The target is an AfsR/SARP family transcriptional regulator from Trebonia sp., possibly a single domain of it: MTAWRDEREIQAGQPRQLAVLGMLATRANRVVSRGELVDAVWGEEPPATAEGGIYTYVAGLRRALEPDRPRRAPDRPRRAPARVLVSAGGGYMLRLDPGCLDAGVFEQRLSQARDSRVAGDAAAAERAVTEALALWRGLPFAGVPGPFAEAERHRLGELRTGAAEDRADLLLMLGRAAEAVPELTALVAAHP

The starting binder was a nanobody of 123 residues: QVQLQESGGGLVQAGGSLRVSCAASGRYTGFSNMAWFRQAPGKEREFLAAMDYVGFTDYGDSVRGRFTISRDYAKNSVDLQLDGLRPEDTAVYYCAATYFGYDVDDPESYSYWGQGTQVTVSS

This is the structural model for those sequences.
């Protein structure tokens, strides 16, 4: 949740800037090299200006992660922005405190659904899966170019589809078939 | 439900090699990271290696250069090639996976764990 909220709170003025943020966030607290960022954004045929582009996108991300604080809001808490998005070892690192990203809430809900199903409580399992699906706020990385964003859309799409199939199964087990029909219809249309 | 199943453990002499494998079953295939840990009796779980969805790898310091992780995304599996084995590598080897964990060397980042496979290295 927090990582998704941070991405959503950052102005998406440049879609490739979001790809850089996504790459850094999925590898938080680890250095991602400039070459790896170029590969994530452009793949095999980067433009000659790709490294300068990465520099520009990182500068934009730093400004977004440090909103207009020095000149306009003297009482605004001064985050140490270099502590959030740092240059290191020929690349960049997004620093996050342990447990700071709330993306694990989705995974936690899926684990709750699994445990409830094993315990024979299909109603609790269905509620947990429905809560997990409610965290989904549209297509991840929609409109973001490049092979990282494409791979992530595919990965997250498969995860969402699995959760939707689980919910449909649980609704059928609970005798709520009418609620499952629209879900099953959408799943068939998406995966003929 | 996700289940992780390790295989390939066994007894090997020092200096030898083994390959341990882990297959994930179930409806979900999009793990952000799959990883290997090990635990000797009386010790904490030790991070060995992880590989993410696009192929980035991380290795623990004690095994860098000796162990090699690989993933087969279509089979939803992860292997660890164990080379140059030493008696201190004797442990239960565990496969782990997460959809959204990012601290790859922290066991608490992983929601799914296998039962483990024993690797024993004799002198």
């Amino acid at each position: 949740m927090t990582a998704w909220r941070d991405e959503r709170e950052i102005q998406a003025g440049q879609p490739r800037q979001l790809a850089v943020l996504g790459m850094l966030a999925t590898r938080a607290n680890r250095v991602v090299s400039r070459g790896e960022l170029v590969d994530a954004v452009w793949g095999e045929e980067p433009p000659a200006t790709a490294e300068g582009g990465i520099y520009t996108y990182v500068a934009g991300l730093r400004r977004a992660l440090e909103p207009d604080r020095p000149r306009r809001a003297p009482d605004r808490p001064r985050r140490a922005p270099a502590r959030v998005l740092v240059s290191a070892g020929g690349g960049y690192m997004l620093r996050l405190d342990p447990g700071c990203l709330d993306a694990g809430v989705f995974e936690q809900r899926l684990s709750q659904a699994r445990d409830s199903r094993v315990a024979g409580d299909a109603a609790a399992a269905e509620r947990a899966v429905t809560e997990a699906l409610a965290l989904w706020r549209g297509l991840p990385f929609a409109g973001v170019p490049g092979p990282f964003a494409e791979a992530e859309r595919h990965r997250l799409g498969e995860l969402r589809t699995g959760a939707a199939e689980d919910r449909a199964d649980l609704l059928l087990m609970l005798g709520r078939a009418a609620e499952a029909v629209p879900e099953l219809t959408a799943l068939v249309a998406a995966h003929p | 439900q996700v289940q992780l199943q390790e295989s390939g453990g066994g007894l090997v002499q020092a200096g030898g090699s083994l390959r341990v494998s882990c297959a994930a079953s179930g409806r979900y295939t999009g793990f952000s990271n799959m990883a290997w840990f090990r635990q000797a009796p009386g010790k904490e779980r030790e991070f060995l290696a992880a590989m993410d969805y696009v192929g980035f790898t991380d290795y623990g310091d004690s095994v860098r250069g000796r162990f090699t992780i690989s993933r087969d995304y279509a089979k939803n599996s992860v292997d660890l090639q164990l080379d140059g084995l030493r008696p201190e590598d004797t442990a239960v080897y565990y496969c782990a996976a997460t959809y959204f964990g990012y601290d790859v060397d922290d066991p608490e980042s992983y929601s799914y764990w296998g039962q483990g496979t024993q690797v024993t290295v004799s002198s």

The site was mostly helical. It offered an acidic patch (Glu165, Asp166, Asp169), a hydrophobic stretch (Phe106, Leu110, Leu156, Leu159), and charged residues such as Glu107, Arg155 and Arg27. All three of the nanobody's binding loops, CDR1 to CDR3, reached this surface. Residues are numbered sequentially along each chain, not by an antibody scheme.

Every structure and binding outcome here comes from computation, not experiment. At each step, a script made replacements in the working design, the best binder so far.

## Step 1: Tyr53Leu/Val54Ile

The predicted result of Tyr53Leu/Val54Ile, in CDR2, was far worse than the starting design. The binder's Tyr53 had rested against target Ala151 and Arg155, while Val54 only grazed target Arg27 and Ala151. The variant could not be placed reliably. An aromatic ring can lie flat along an arginine, so losing it may have mattered, but the two replacements cannot be separated here.

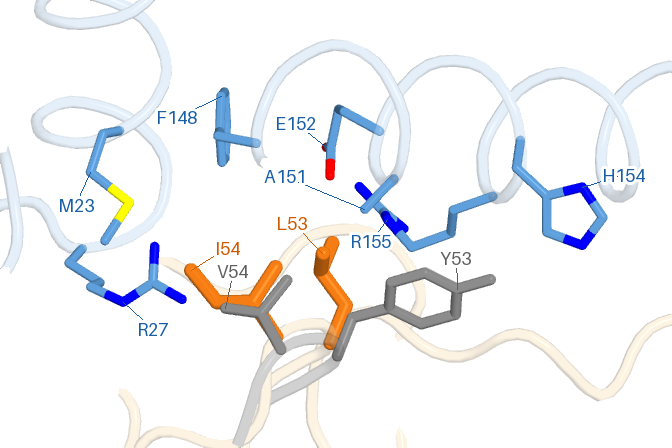
Tyr53Leu/Val54Ile overlaid on the earlier pose near target Arg27, Ala151 and Arg155, with old side chains gray, new ones orange and target residues blue. In every panel, a dashed line is a polar contact in that particular model; a bond that most other predictions lack is treated as absent in the text.

## Step 2: Tyr53Thr/Tyr102Phe

Following Tyr53Thr/Tyr102Phe, the target was expected to be bound far less well. In CDR3, Tyr102 had touched target Ala28, Leu96 and Leu101 and hydrogen-bonded to the backbone of Asp97. Phenylalanine lacks its hydroxyl, and threonine at 53 offers much less surface than a ring. With no trustworthy complex to inspect, either could have been responsible.

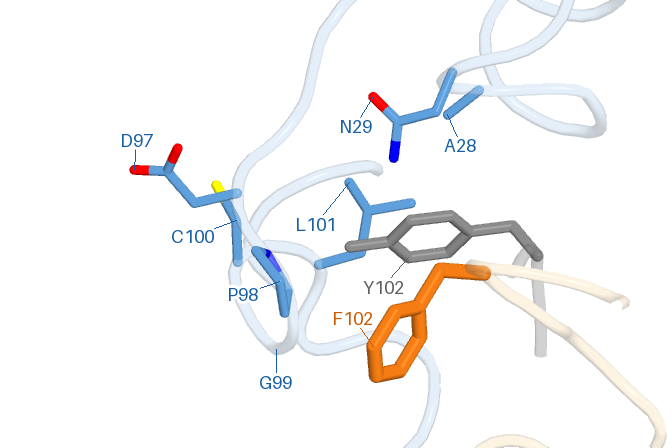
Tyr102Phe overlaid on the earlier pose, near target Ala28, Asp97 and Leu101.

## Step 3: Tyr53Glu

With Tyr53Glu, predicted affinity fell steeply. Glutamate might in principle have paired with target Arg155, but no convincing binding arrangement emerged. This single replacement suggested that the position depended on tyrosine's broad contact with target Ala151 and Arg155, a reading that also fitted the leucine and threonine variants.

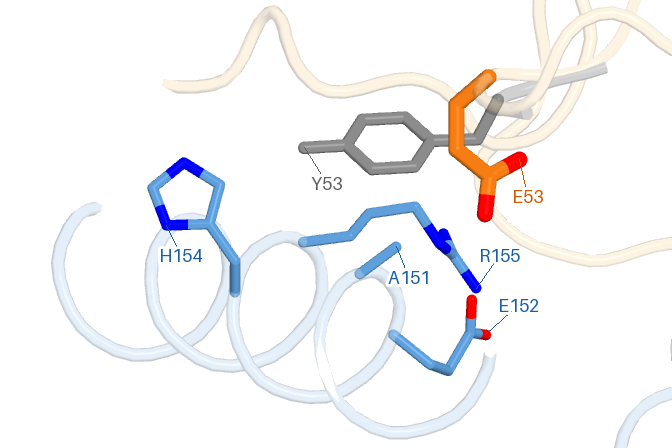
Tyr53Glu overlaid on the earlier pose, beside target Ala151, Glu152, His154 and Arg155.

## Step 4: Arg27Lys

Arg27Lys, in CDR1, likely made a looser binder. The binder's arginine had formed salt bridges with target Glu165, Asp166 and Asp169, hydrogen-bonded to the Glu165 backbone and touched Gly162. Lysine kept the two aspartate bridges but merely leaned on Glu165. The binder's Tyr28 also lost target Asp166, and Gln1 lost target Arg114. In this design, lysine's single amine seemed to engage the patch less fully than arginine's forked tip.

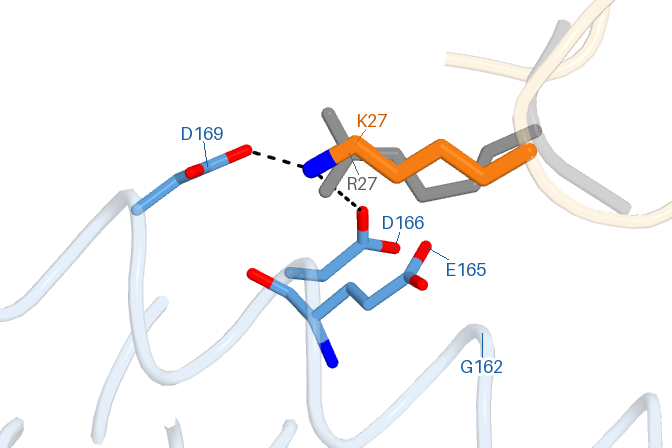
Arg27Lys among target Gly162, Glu165, Asp166 and Asp169.

## Step 5: Val54Ala/Tyr102Leu

According to the structural model, Val54Ala/Tyr102Leu increased binding, and it became the working design. Ala54 settled against target Phe148. Leu102 gave up tyrosine's hydrogen bond and touched target Ala28 and Pro98.

Nearby, the binder's Tyr53 gained a hydrogen bond to target His154, and Phe56 traded target Arg27 for Asp39, while Asp58 and Asp103 each lost a contact. The smaller side chains may have let the loops seat better, though neither replacement could be credited alone.

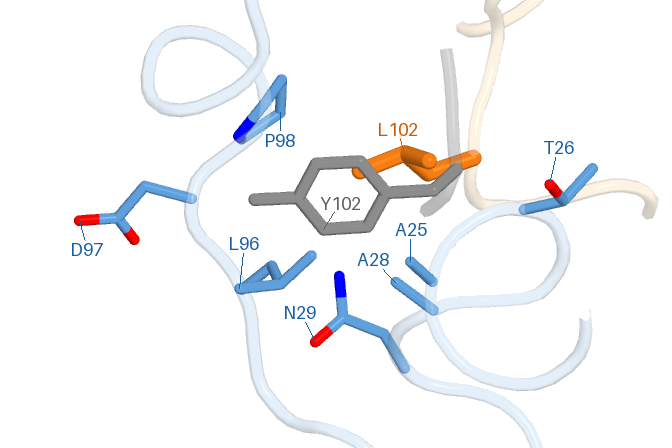
Tyr102Leu near target Ala28, Leu96, Asp97 and Pro98.

## Step 6: Arg27Tyr/Tyr99Phe

With Arg27Tyr/Tyr99Phe, affinity probably decreased sharply, and the binder's position became uncertain. Tyr99, in CDR3, had lain against target Glu107 and Leu159 and bonded through its backbone to Glu107 and Arg155, all of which phenylalanine could in principle do. Neutral tyrosine at 27 could not supply the three salt bridges, making it the likelier cause.

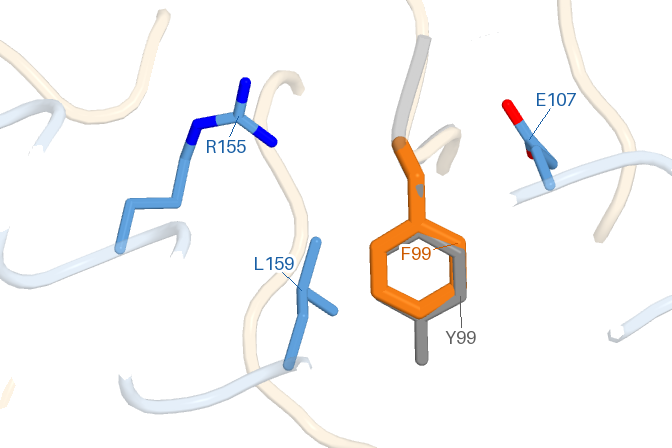
Tyr99Phe overlaid on the earlier pose, with target Glu107, Arg155 and Leu159.

## Step 7: Arg27Asn

Arg27Asn came out far below the working design in predicted binding, with no dependable model of the complex. The binder's arginine had sat near a like charge, target Arg117, but any relief from removing that repulsion was apparently outweighed. Asparagine is short and uncharged, a poor match for three carboxylates.

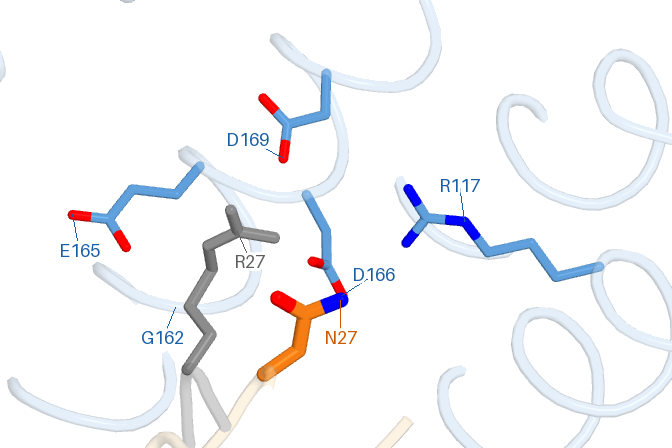
Arg27Asn overlaid on the earlier pose, near target Arg117, Glu165, Asp166 and Asp169.

## Step 8: Arg27Gln/Phe56Gln

After Arg27Gln/Phe56Gln, the target was predicted to be held much more weakly. Glutamine at 27 has more reach than asparagine but still no charge. Phe56, in CDR2, had spread across target Met23, Glu36, Asp39, Ala40 and Phe148, a partly hydrophobic surface that an amide would be expected to cover less well. The variant found no reliable placement, and each replacement's share remained unknown.

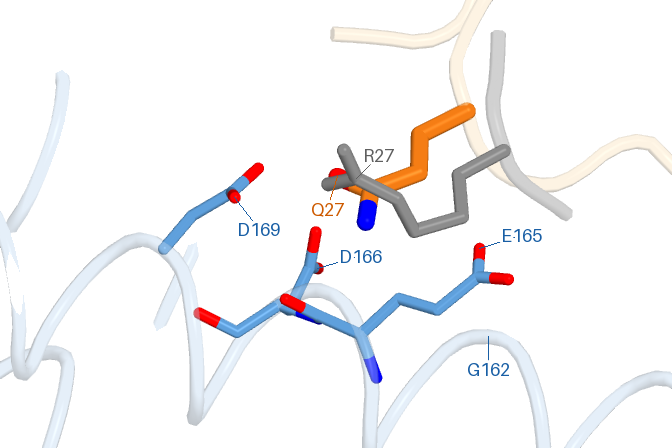
Arg27Gln overlaid on the earlier pose, facing target Glu165, Asp166 and Asp169.

## Step 9: Thr29Gln/Phe100Tyr

Computed affinity dropped a long way with Thr29Gln/Phe100Tyr. In CDR1, Thr29's hydrogen bond to target Glu158 dwindled to a glancing contact. In CDR3, Phe100 had nestled among target Ala103, Phe106, Leu156 and Leu159, with a backbone bond to Glu107. Tyr100 lost that bond and lay against target Leu101, Gly104 and Glu107 instead. The hydrophobic pocket may not have accommodated a hydroxyl, although Gln29 could also have contributed.

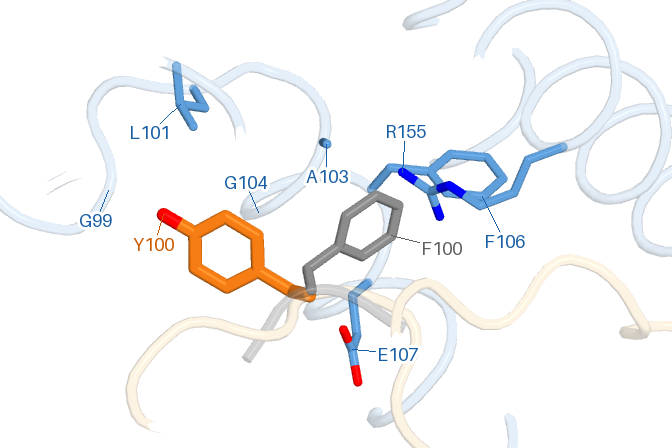
Phe100Tyr near target Leu101, Ala103, Gly104, Phe106 and Glu107.

## Step 10: Gly30Ala/Asp106Asn

Gly30Ala/Asp106Asn likely made a tighter binder, and both replacements were carried forward. Ala30, in CDR1, kept glycine's backbone bond to target Arg155 and added contact with Arg155 and Leu159, as though its methyl filled a small gap. Position 106, in CDR3, had no consistent partner before or after, though an indirect effect was possible.

The binder's Leu102 shifted from target Ala28 to Leu101. The predicted gain came despite the loss of hydrogen bonds from Thr29 to target Glu158 and from Phe100 to target Glu107.

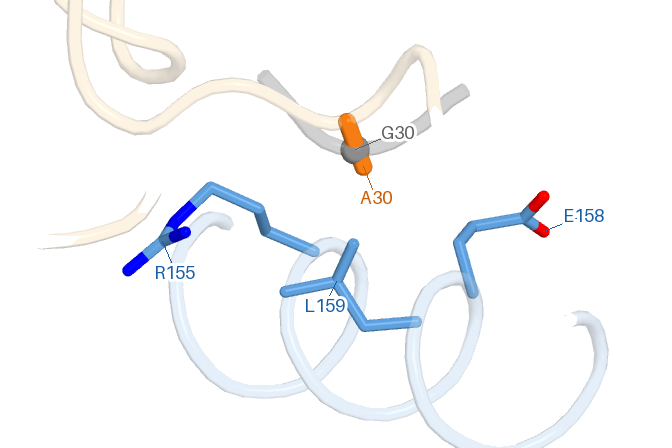
Gly30Ala beside target Arg155, Glu158 and Leu159.

## Step 11: Asp52Tyr

In the model, Asp52Tyr greatly decreased binding. This CDR2 aspartate had formed a salt bridge with the target's Arg27, and the variant had no credible docked position. Tyrosine removed the complementary charge and added a large ring, either of which could explain the loss.

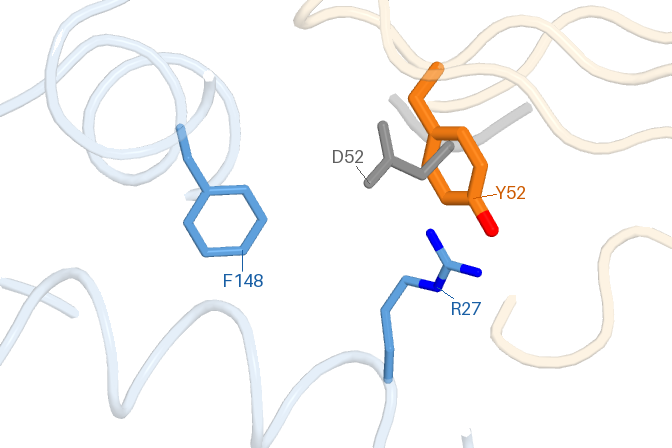
Asp52Tyr near target Arg27 and Phe148.

## Step 12: Tyr28Val

Given Tyr28Val, affinity probably fell by a wide margin. The binder's Tyr28 had lain across target Leu110, Leu159, Gly162 and Ala163, hydrogen-bonding to Asp166 and to the backbone of Gly162 and Ala163. Small helix residues like these leave room for a ring. Valine presumably lacked both the reach and the polar tip, and its complex could not be modelled with confidence.

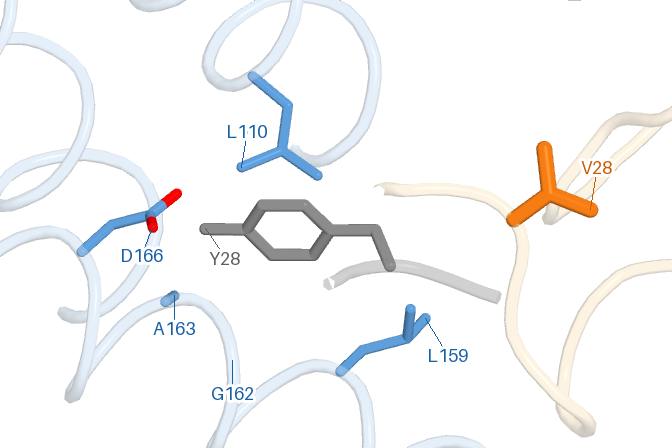
Tyr28Val overlaid on the earlier pose, with target Leu110, Leu159, Gly162, Ala163 and Asp166.

## Step 13: Ser32Asn/Ser111Arg

Ser32Asn/Ser111Arg was predicted to be about level with the working design, and was not kept. In CDR1, Asn32 made firmer contact with target Arg155 than serine had, but Ala30 lost its backbone bond to that residue. In CDR3, Ser111 had only brushed target Glu107, and arginine likewise skimmed it and its neighbors without forming a salt bridge. These small changes may have cancelled.

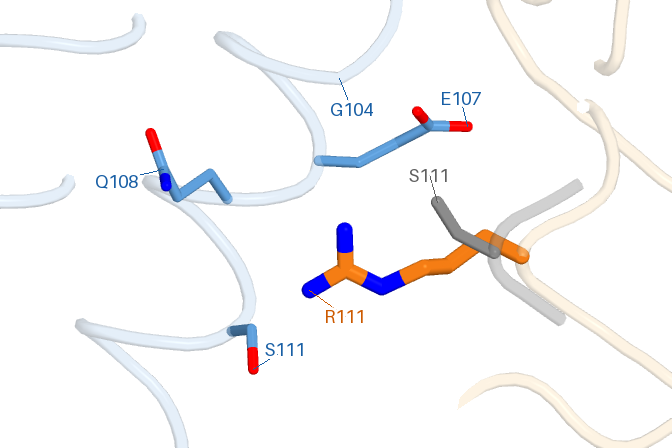
The binder's Ser111Arg near target Gly104, Glu107, Gln108 and Ser111.

## Step 14: Tyr28Phe

Following Tyr28Phe, the target was expected to be bound far more weakly, and the binder had no well-defined placement. Only a hydroxyl had been removed. Together with the valine result, this suggested that a hydrophobic side chain was not enough here, and that tyrosine's hydrogen bonds around target Gly162, Ala163 and Asp166 helped anchor the loop.

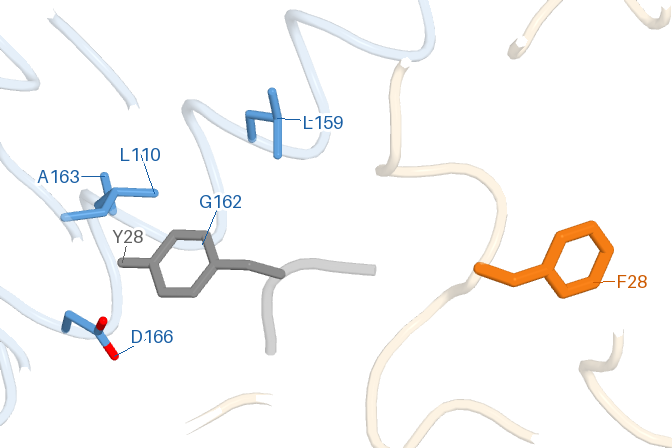
Tyr28Phe overlaid on the earlier pose, beside target Gly162, Ala163 and Asp166.

## Step 15: Ala30Arg

With Ala30Arg, modelled affinity fell heavily. The new side chain still touched target Arg155, but alanine's backbone bond to it and contact with Leu159 were gone. The binder's Arg27 also lost its salt bridge to target Asp169. A space that accepted glycine or alanine was probably too tight for arginine, which also put one positive charge beside another.

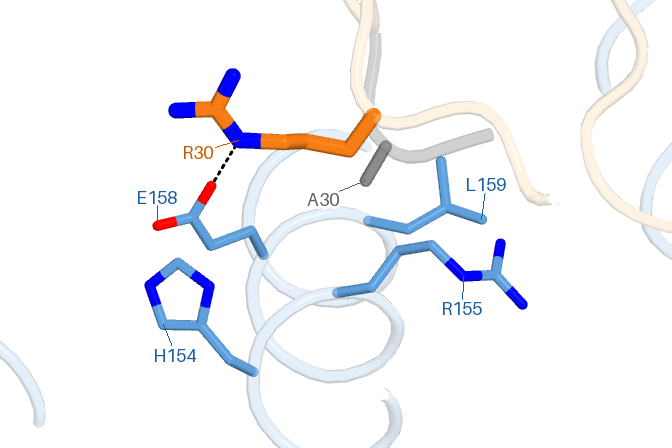
Ala30Arg among target His154, Arg155, Glu158 and Leu159.

## Step 16: Arg27Asn/Phe100Gly

Arg27Asn/Phe100Gly likely produced a much looser binder, with no reliable complex. Asparagine again removed the charge facing the acidic patch, while glycine took away the ring that had sat among target Ala103, Phe106, Leu156 and Leu159. Since Arg27Asn alone had already caused a large predicted loss, this step said little about position 100.

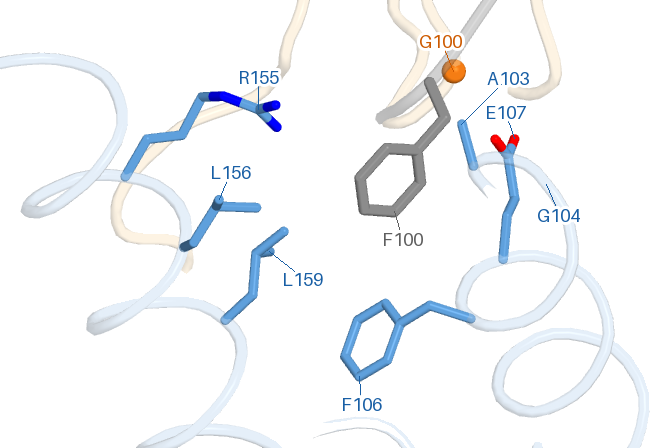
Phe100Gly overlaid on the earlier pose, with target Ala103, Phe106, Leu156 and Leu159.

## Step 17: Asp103Gly

The structural model indicated that Asp103Gly increased binding, so it joined the working design. This CDR3 aspartate had made only slight contact with target Ala28 and Asn29. Glycine formed a backbone-to-backbone hydrogen bond with target Thr26, perhaps because its flexibility and lack of a side chain allowed a closer approach.

Other contacts shifted too. The binder's Asp58 left its salt bridge with target Arg30 for contact with target Arg27, close to the like-charged Glu36, and Tyr59 gained a backbone bond to target Arg30. Phe56 lost target Glu36, and Leu102 lost target Leu101.

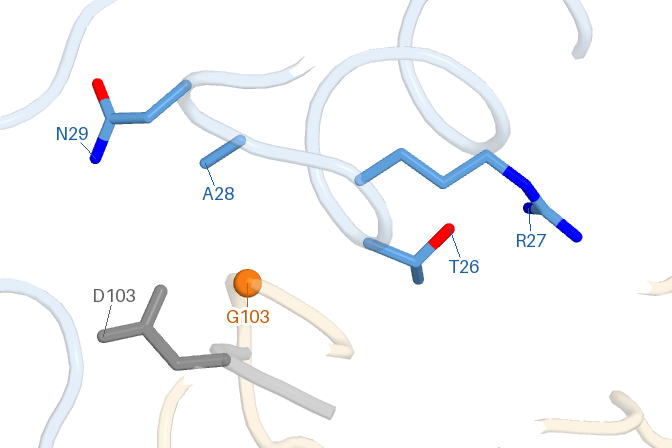
Asp103Gly beside target Thr26, Arg27, Ala28 and Asn29.

## Step 18: Arg27Lys/Phe31Leu

With Arg27Lys/Phe31Leu, affinity probably stayed about where it was, and the pair was not adopted. The binder's Arg27 now bridged target Glu165 and Asp166, and lysine kept only the latter. At position 31 in CDR1, both side chains just grazed target Arg155. The contacts did not explain why lysine was tolerated here but not in step 4; the altered background or Leu31 may have compensated.

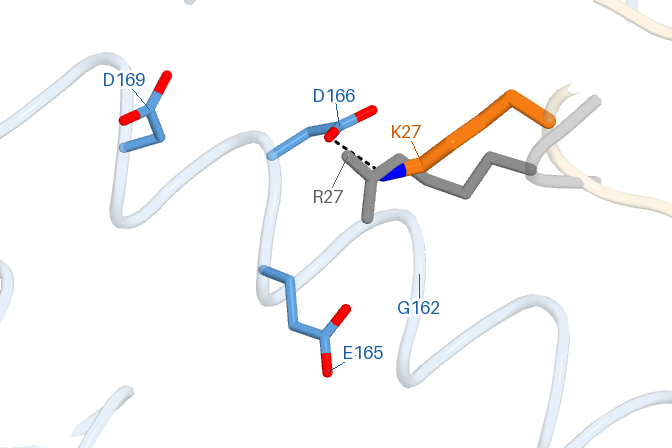
Arg27Lys near target Gly162, Glu165, Asp166 and Asp169.

## What this target wants

The best design came from step 17 and carried Gly30Ala/Val54Ala/Tyr102Leu/Asp103Gly/Asp106Asn. It had a confidently modelled interface and was predicted to bind far better than the start.

Its sequence: QVQLQESGGGLVQAGGSLRVSCAASGRYTAFSNMAWFRQAPGKEREFLAAMDYAGFTDYGDSVRGRFTISRDYAKNSVDLQLDGLRPEDTAVYYCAATYFGLGVDNPESYSYWGQGTQVTVSS

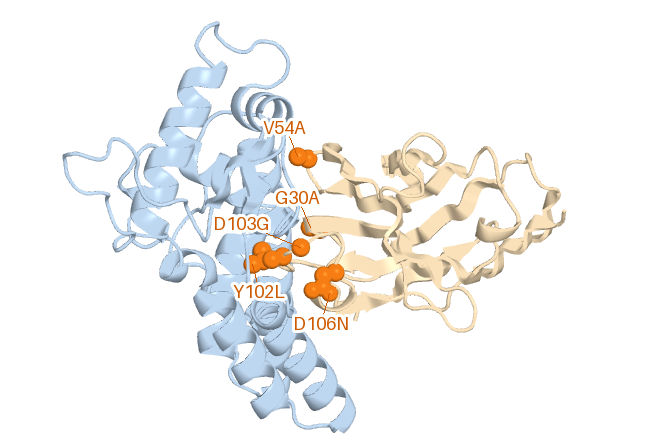
The final complex, with the target pale blue, the binder pale orange and side chains that differ from the start as orange spheres.

The predictions favored keeping a set of anchors. Binder position 27 called for a positive charge facing target Glu165 and Asp166, with arginine the safer choice. Position 28 needed tyrosine, hydroxyl included, against the target helix at Gly162 to Asp166. Asp52 paired with target Arg27, and Tyr53 covered target Ala151, His154 and Arg155. Phe100 in the pocket of target Phe106, Leu156 and Leu159, and Phe56 beside target Met23 and Phe148, also looked worth keeping, though neither was tested alone. Tyr99 added backbone bonds to target Glu107 and Arg155.

Around those anchors, the predictions favored compact side chains: alanine at 30 and 54, leucine at 102, and glycine at 103, where the binder's backbone met the target's. Only glycine's benefit was isolated, since the others arrived in pairs. The models argued against a neutral residue at 27, losing the hydroxyl at 28 or the ring at 53, a bulky positive residue at 30, and trading the acid at 52 for an aromatic ring.